The target is a bacterial DUF2249 domain-containing protein.

Target sequence: MTLAEIVVDGRGLEHPEPLERVLAALDELQPGQQLRFLIHRQPYPLYDILHRHHYRYKVTEVTDGNFEILISPP

Starting nanobody binder, numbered sequentially along its chain: QVQLVESGGGMVQPGGSLRLSCAASGFTIRFSDMSWVRRAPGKGPEWVSTISFLRGTKSYADSVKGRFTISRDNAKNTLYLQMNSLKPEDTALYYCTADVLDSLFPDDGLFLYWGQGTQVTVSS

Predicted structure:
């Protein structure tokens, strides 16, 4: 059984709203579930937070400065 | 503007208790890891306790485990430190710190802020 992927779309939103939304979603992320974060700029503070809390993530630049971060629980 | 203001310090006898507060403004503590750090006379800063914004995980220095309890109230935007069974060696200036999502030109960042501190004195 696979849990549905959580999607947080922060594109077009001003700081700090995109990061606050993805951080709130991290609290709801369950084992075996992934979170996909969409953003229009590099979310450098997110990477520090993810590292500090032992999350794994993969960053993909999708198009012209848009990024997709796929986040997995530790 | 980010600000942290500690309160609740004072003089207390050994074995006594105090509750410290750290009122935050200019950001929501909901998304910040927060810590207490103390500085005893003639010594450098010593980490005391941290509460994670994620799931509320708490950690403590060995010297305070079982005696101190860190907590937070997101609705009041306030961090607390309950200090029980106080000893003379707990005498220090106690600071609140927070890792805050903030925006500084040209990029967003995670920045460490400190309060001004509140004095705790444990003596007969």
């Amino acid at each position: 059984m696979t849990l549905a992927e959580i999607v947080v779309d922060g594109r077009g939103l001003e700081h700090p709203e995109p990061l606050e939304r993805v951080l709130a979603a991290l609290d709801e992320l369950q084992p075996g579930q992934q979170l996909r974060f969409l953003i229009h700029r590099q979310p450098y503070p997110l990477y520090d937070i993810l590292h500090r809390h032992h999350y794994r993530y993969k960053v993909t630049e999708v198009t012209d400065g848009n990024f997709e971060i796929l986040i997995s629980p530790p | 503007q980010v600000q942290l203001v500690e309160s609740g310090g004072g003089m207390v006898q050994p074995g006594g208790s105090l509750r410290l507060s750290c009122a935050a403004s200019g950001f929501t503590i909901r998304f910040s890891d927060m810590s207490w750090v103390r500085r005893a006379p003639g010594k450098g800063p010593e980490w005391v306790s941290t509460i994670s914004f994620l799931r509320g995980t708490k950690s403590y220095a060995d010297s305070v485990k079982g005696r101190f309890t860190i907590s937070r109230d997101n609705a009041k935007n306030t961090l607390y430190l309950q200090m029980n069974s106080l000893k003379p060696e707990d005498t220090a200036l106690y600071y609140c710190t927070a890792d805050v999502l903030d925006s500084l030109f040209p990029d967003d960042g995670l920045f460490l802020y400190w309060g001004q501190g509140t004095q705790v004195t444990v003596s007969s």

Every structure and every effect on binding reported here comes from computation, not from experiment.

## Variant 1

With binder arginine 55 changed to leucine, aspartate 108 to phenylalanine and leucine 110 to tyrosine, the model finds binding far less likely, and the starting design remains the incumbent. No reliable pose emerges. Leucine cannot replace the side-chain hydrogen bonds of Arg55 to target Leu29 and Tyr55, which may contribute.

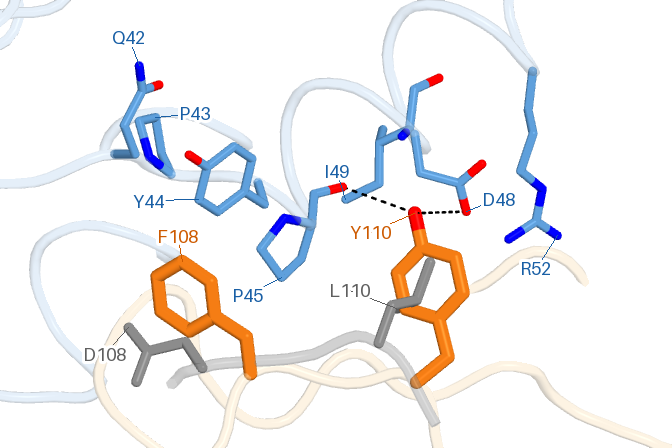
Binder aspartate 108 to phenylalanine and leucine 110 to tyrosine, with old side chains gray, new ones orange, and target residues, including Pro45 and Ile49, blue. In every panel, a dashed line is a polar contact in that particular model; some don't hold up in repeat predictions, and the text doesn't count them.

## Variant 2

Changing aspartate 102 to leucine, serine 103 to asparagine and aspartate 107 to proline makes predicted binding far stronger, giving a new incumbent. Where Asp102 only grazes target His15, Leu102 hydrogen-bonds to it through the backbone, and binder Phe105 gains contact with target Gln42 and Pro43. Removing two negative charges may help this loop, CDR3, settle, although no edit is isolated.

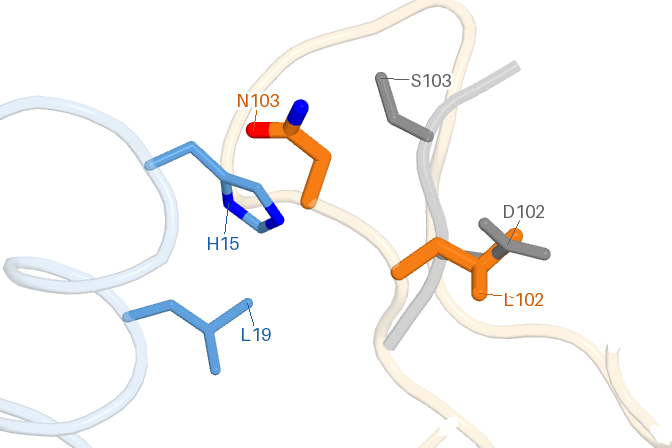
Aspartate 102 to leucine and serine 103 to asparagine by target His15 and Leu19, with the old binder overlaid on the new pose.

## Variant 3

A variant changing phenylalanine 53 to leucine, glycine 109 to serine and leucine 110 to threonine is predicted to bind far worse. Leu53 keeps the same partners, but Thr110 gives up leucine's contact with target Asp48 and Ile49. Binder Asp99 also loses its salt bridge to target Arg52, suggesting a loosened hold on that helix.

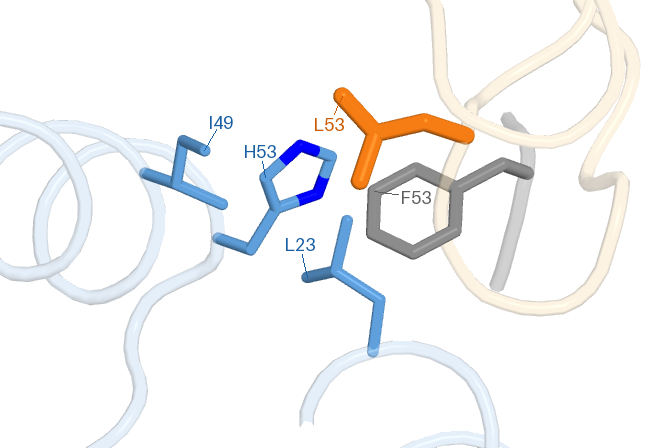
Phenylalanine 53 to leucine among target Leu23, Ile49 and His53.

## Variant 4

Editing phenylalanine 31 to arginine, aspartate 99 to glutamate and phenylalanine 105 to serine leaves the nanobody far less likely to bind, by the model. Its placement is uncertain. The incumbent's two rings cover target Glu20, Leu23 and Ala24 and the stretch from Ile39 to Pro43, packing that polar replacements plausibly forfeit.

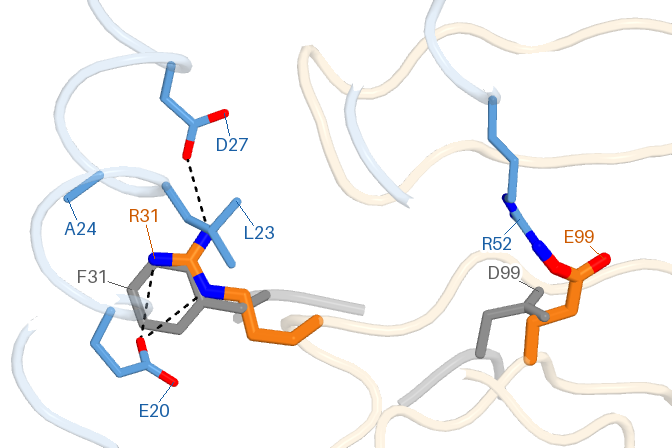
Phenylalanine 31 to arginine and aspartate 99 to glutamate, with target Glu20, Leu23 and Arg52.

## Variant 5

Predicted binding is much weaker after changing phenylalanine 53 to isoleucine, leucine 104 to isoleucine and phenylalanine 105 to tyrosine. These conservative edits rearrange the CDR3 contacts. Residue 104 leaves target Pro18, Leu19, Phe37 and Pro43 for His15 and Pro45, while Tyr105 retains only Arg41 of its former target partners. Shape appears to matter alongside hydrophobicity.

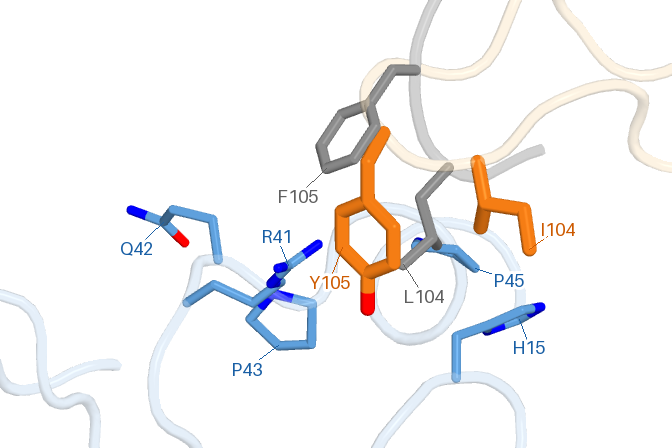
Leucine 104 to isoleucine and phenylalanine 105 to tyrosine near target His15 and Arg41, with the old binder overlaid on the new pose.

## Variant 6

With phenylalanine 53 changed to leucine, lysine 58 to threonine and leucine 101 to valine, the variant is predicted to bind more tightly and becomes the incumbent. The shorter Val101 gives up target Leu23, and both it and binder Leu104 gain packing and backbone hydrogen bonds with target His15, perhaps because the loop sits closer. Leu53 keeps its partners, and Thr58 makes no lasting contact.

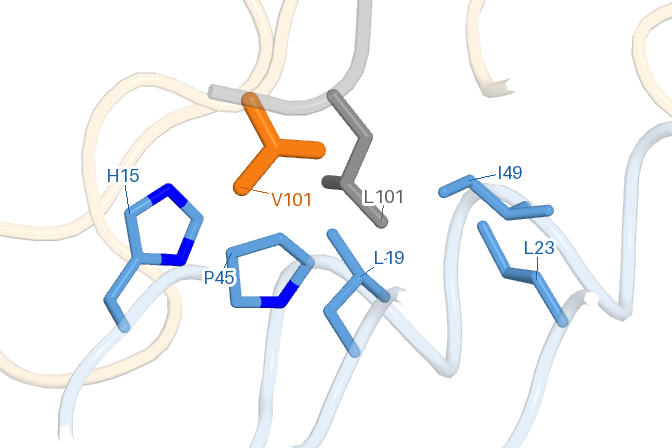
Leucine 101 to valine beside target His15, Leu19 and Pro45.

## Variant 7

Changing threonine 28 to asparagine, aspartate 99 to isoleucine and leucine 110 to arginine weakens predicted binding. Ile99 loses the salt bridge to target Arg52, and Arg110 brings a positive charge near that same residue. Replacing attraction with repulsion is a likely cost.

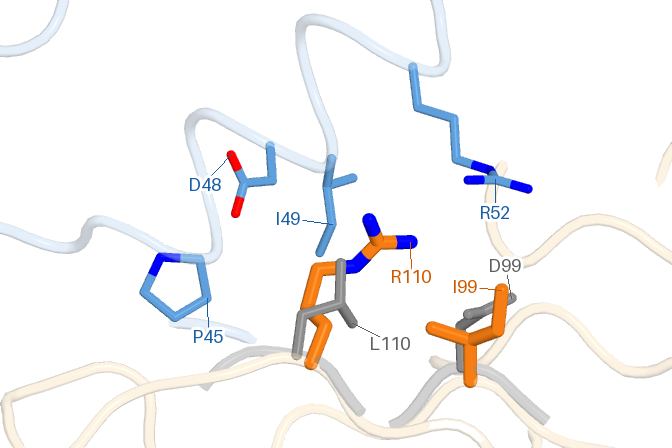
Aspartate 99 to isoleucine and leucine 110 to arginine near target Asp48 and Arg52.

## Variant 8

Once aspartate 33 changes to glycine, phenylalanine 105 to tryptophan and aspartate 108 to leucine, binding is far less likely, by the model. Glycine removes the side chain that hydrogen-bonds to target His53, and tryptophan may be too large for the site of Phe105. Without a dependable pose, both ideas remain conjecture.

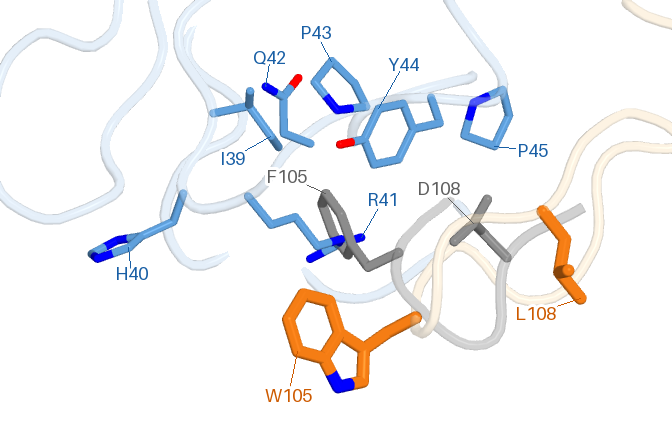
Phenylalanine 105 to tryptophan and aspartate 108 to leucine, with target Ile39 through Pro45.

## Variant 9

The variant taking phenylalanine 31 to leucine, leucine 54 to phenylalanine and leucine 104 to aspartate is predicted to bind worse. Phe54 reaches more of the target, but Asp104 abandons target Pro18, Leu19, Pro43 and Pro45 for Arg41, and binder Phe105 loses packing too. A carboxylate probably suits this nonpolar patch poorly.

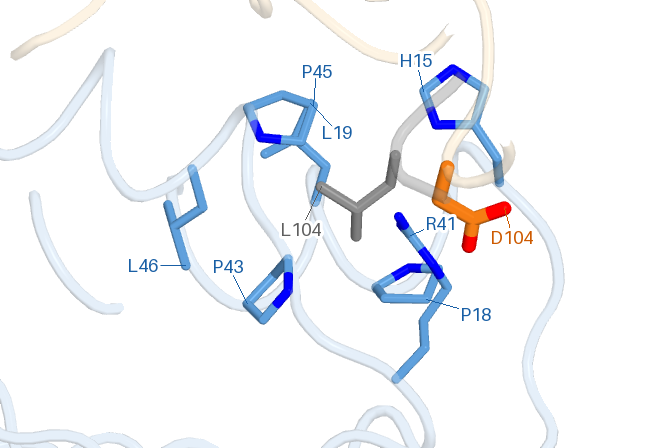
Leucine 104 to aspartate among target His15, Pro18, Leu19 and Arg41.

## Variant 10

Editing threonine 28 to asparagine, proline 106 to valine and glycine 109 to serine strengthens predicted binding, and all three edits pass into the incumbent. The edited residues only skim the target, before and after. Instead, binder Leu104 gains a backbone-to-backbone hydrogen bond with target Tyr44, against which binder Pro107 now rests. Releasing proline's constraint at 106 may permit this adjustment, though that edit is not tested alone.

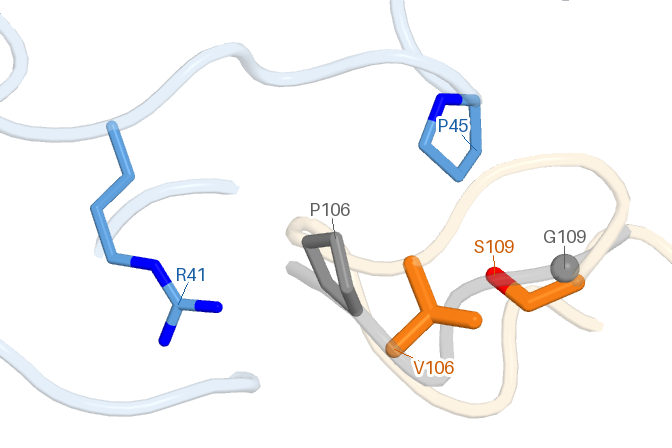
Proline 106 to valine and glycine 109 to serine near target Arg41 and Pro45.

## Variant 11

Predicted binding is far weaker with aspartate 33 changed to threonine, leucine 54 to threonine and valine 101 to isoleucine. Thr33 loses the salt bridge to target Arg52 and the hydrogen bond to His53, while Thr54 lacks leucine's packing against target Leu26, His53 and Tyr55. Ile101 keeps its backbone hydrogen bond, so the threonines seem the likelier causes.

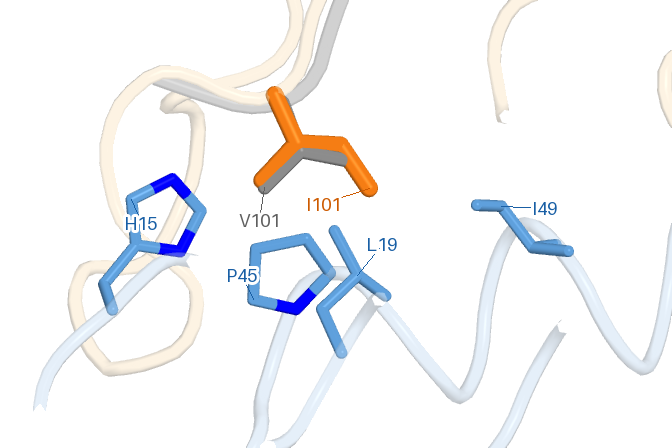
Valine 101 to isoleucine among target His15, Leu19, Pro45 and Ile49.

## Variant 12

Returning valine 101 to leucine, asparagine 103 to serine and proline 107 to aspartate gives a variant predicted to bind much more weakly. Residues 101 and 103 keep their partners. Asp107, however, sits near the like charge of target Asp48, and binder Leu104 loses its bond to target Tyr44, consistent with repulsion shifting the loop.

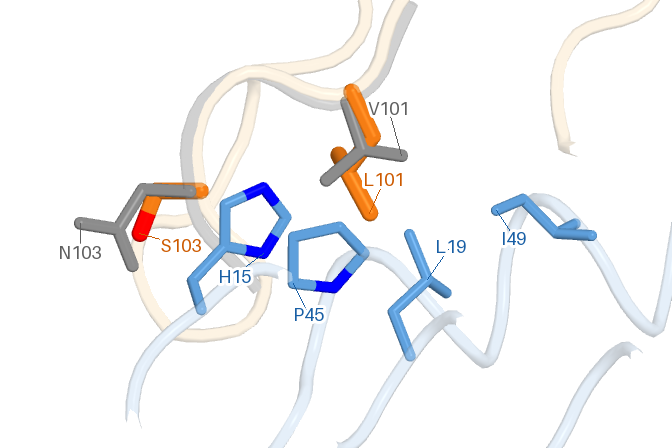
Valine 101 to leucine and asparagine 103 to serine near target His15, Leu19 and Pro45.

## Variant 13

With phenylalanine 31 changed to tyrosine, phenylalanine 105 to leucine and leucine 110 to lysine, predicted binding is weaker. Leu105 preserves the ring's partners, but Tyr31 loses target Ala24, and Lys110 approaches target Arg52. That charge pairing may contribute, as may loss of the bond between binder Leu104 and target Tyr44.

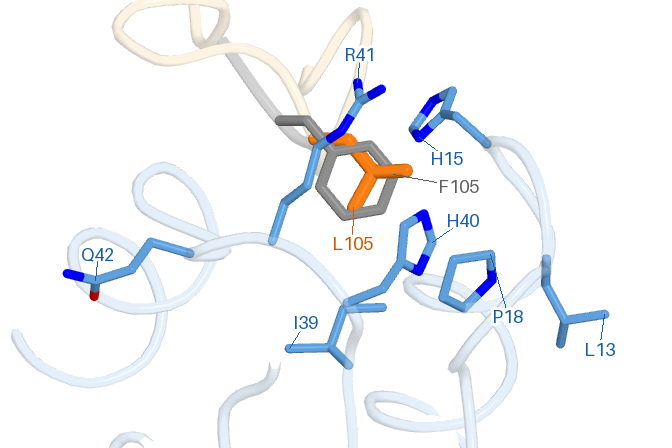
Phenylalanine 105 to leucine beside target Ile39, His40 and Arg41.

## Variant 14

After editing serine 52 to threonine, asparagine 103 to threonine and proline 107 to valine, the nanobody is predicted to bind worse. Thr52 gains packing against target His53, Val107 still meets target Tyr44, and target Leu23 exchanges binder Leu53 for Leu54. These contacts offer no clear explanation.

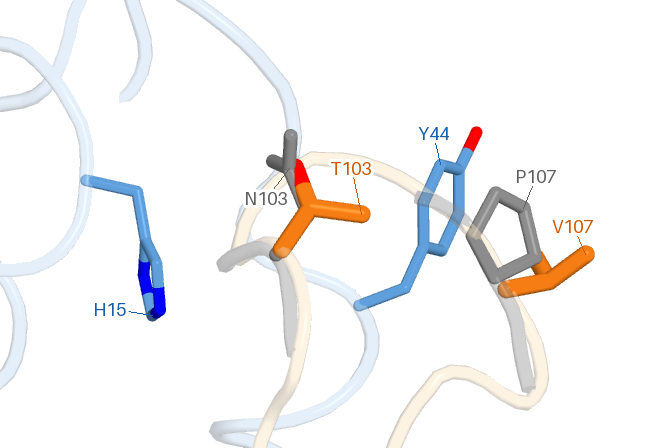
Asparagine 103 to threonine and proline 107 to valine, with target His15 and Tyr44.

## Variant 15

Changing asparagine 103 to serine, leucine 104 to tryptophan and phenylalanine 105 to glutamate makes predicted binding far weaker. Trp104 touches more of the target, and Glu105 forms a salt bridge with target Arg41. These gains apparently cannot offset losing the backbone hydrogen bonds of binder residues 102 and 104 and the packing against target Ile39 and His40.

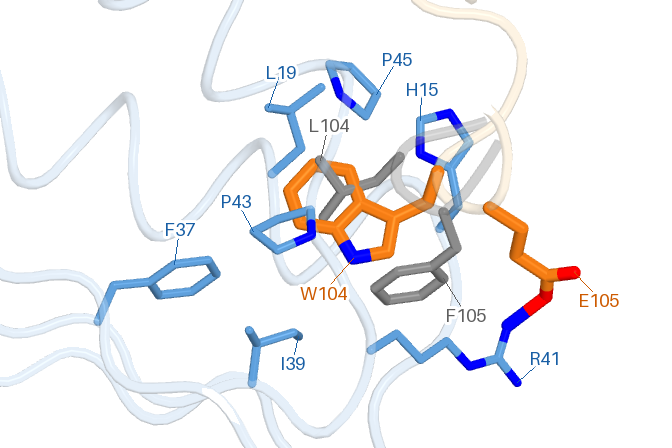
Leucine 104 to tryptophan and phenylalanine 105 to glutamate among target His15, Phe37, Ile39 and Arg41.

## Variant 16

A variant changing phenylalanine 31 to isoleucine, aspartate 33 to tyrosine and leucine 102 to phenylalanine is predicted to bind more weakly. Tyr33 still hydrogen-bonds to target His53, but target Arg52 loses its salt bridges to binder residues 33 and 99. New hydrogen bonds elsewhere seem insufficient compensation.

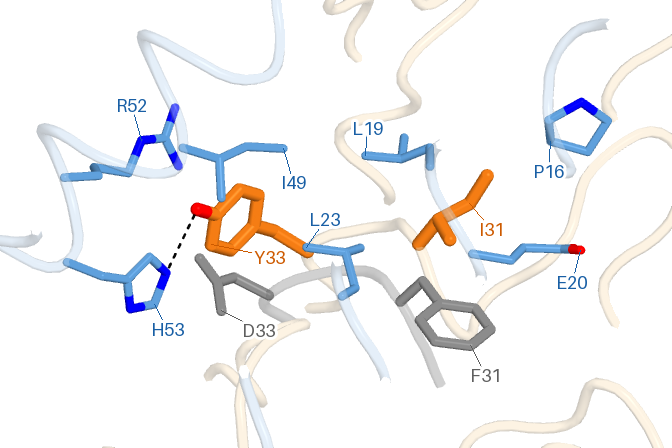
Phenylalanine 31 to isoleucine and aspartate 33 to tyrosine near target Glu20, Leu23, Arg52 and His53.

## Variant 17

Editing arginine 55 to alanine, leucine 102 to phenylalanine and serine 109 to threonine weakens predicted binding. Ala55 keeps its backbone hydrogen bond to target Asp27 but cannot reproduce arginine's side-chain bonds to the target backbone at Asp27 and Leu29. This loss probably contributes, and binder Asp108 also comes near the like-charged target Asp48.

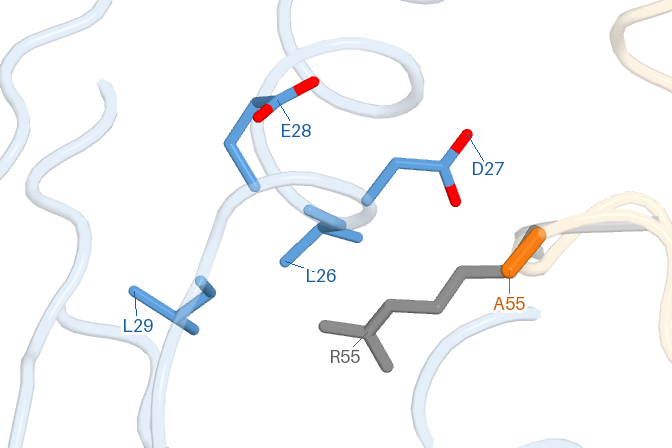
Arginine 55 to alanine beside target Leu26 through Leu29.

## Variant 18

With leucine 54 changed to asparagine, leucine 104 to tryptophan and proline 107 to tryptophan, the variant is predicted to bind far worse. Asn54 trades packing against target Leu26 and Tyr55 for a hydrogen bond to the latter. Trp104 keeps the bond to target Tyr44 but loses that to His15. Polarity at 54 and bulk at 104 are both plausible costs.

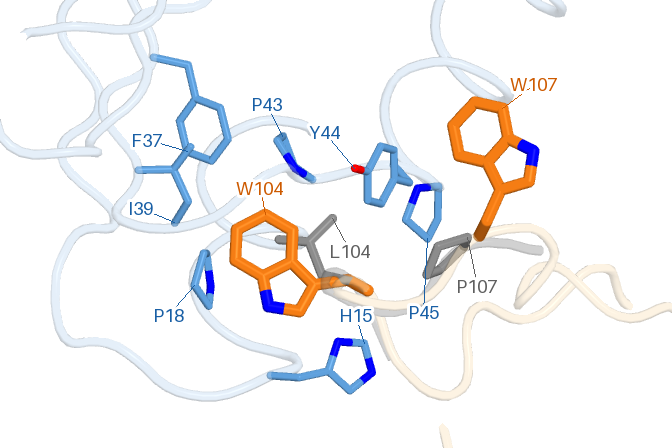
Leucine 104 to tryptophan and proline 107 to tryptophan near target His15, Phe37 and Tyr44.

## Variant 19

Predicted binding is weaker after changing aspartate 33 to serine, serine 52 to glycine and leucine 102 to phenylalanine. Phe102 preserves the backbone bond to target His15, but Ser33 no longer engages target Arg52 or His53, again suggesting that aspartate's charge matters here.

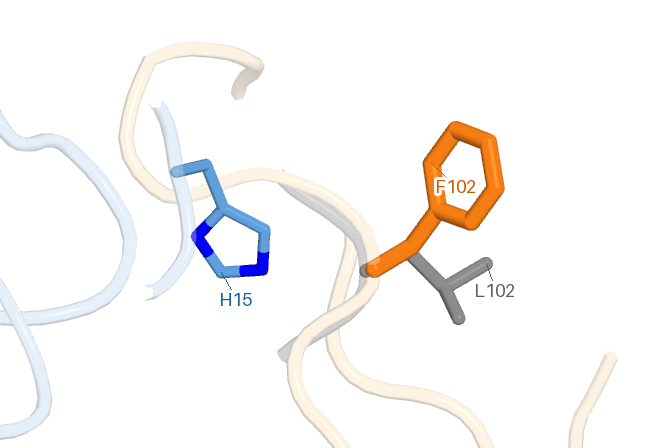
Leucine 102 to phenylalanine beside target His15.

## What the predictions favor

The best design is variant 10, which also carries the edits of variants 2 and 6. It is predicted to bind far better than the start, with a confidently modelled interface.

Final sequence: QVQLVESGGGMVQPGGSLRLSCAASGFNIRFSDMSWVRRAPGKGPEWVSTISLLRGTTSYADSVKGRFTISRDNAKNTLYLQMNSLKPEDTALYYCTADVVLNLFVPDSLFLYWGQGTQVTVSS

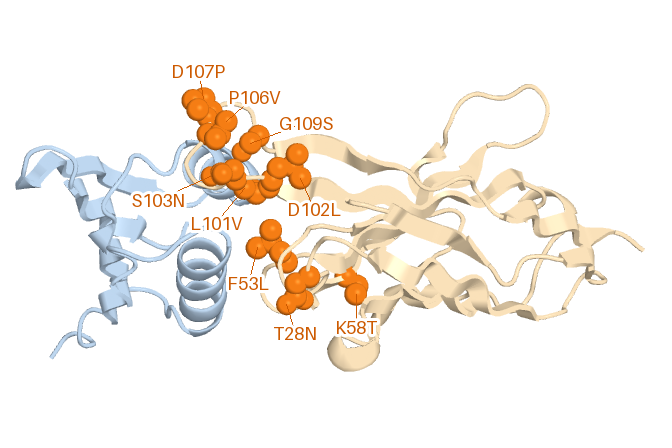
The final complex, with the target pale blue, the binder pale orange, and side chains that differ from the start as orange spheres.

Because edits come in groups, preferences at single positions are inferences. Against the target's helices, the predictions favor hydrophobic binder residues Phe31, Leu53 and Leu54, which together cover target Leu23, Leu26, Ile49 and Tyr55. Charged partners flank them: binder Arg30 and Arg55 for target Asp27, and binder Asp33 and Asp99 for target Arg52.

In CDR3, they favor moderately sized nonpolar residues, Val101, Leu102 and Leu104, whose backbones hydrogen-bond to target His15 and, for Leu104, to target Tyr44. Binder Phe105 covers target Ile39 through Arg41, and binder Pro107 rests against target Tyr44. The predictions disfavor designs that remove the binder's aspartates at 33 or 99, shorten Arg55, or place positive charge at 110, negative charge at 104, 105 or 107, a polar residue at 54, or tryptophan at 104.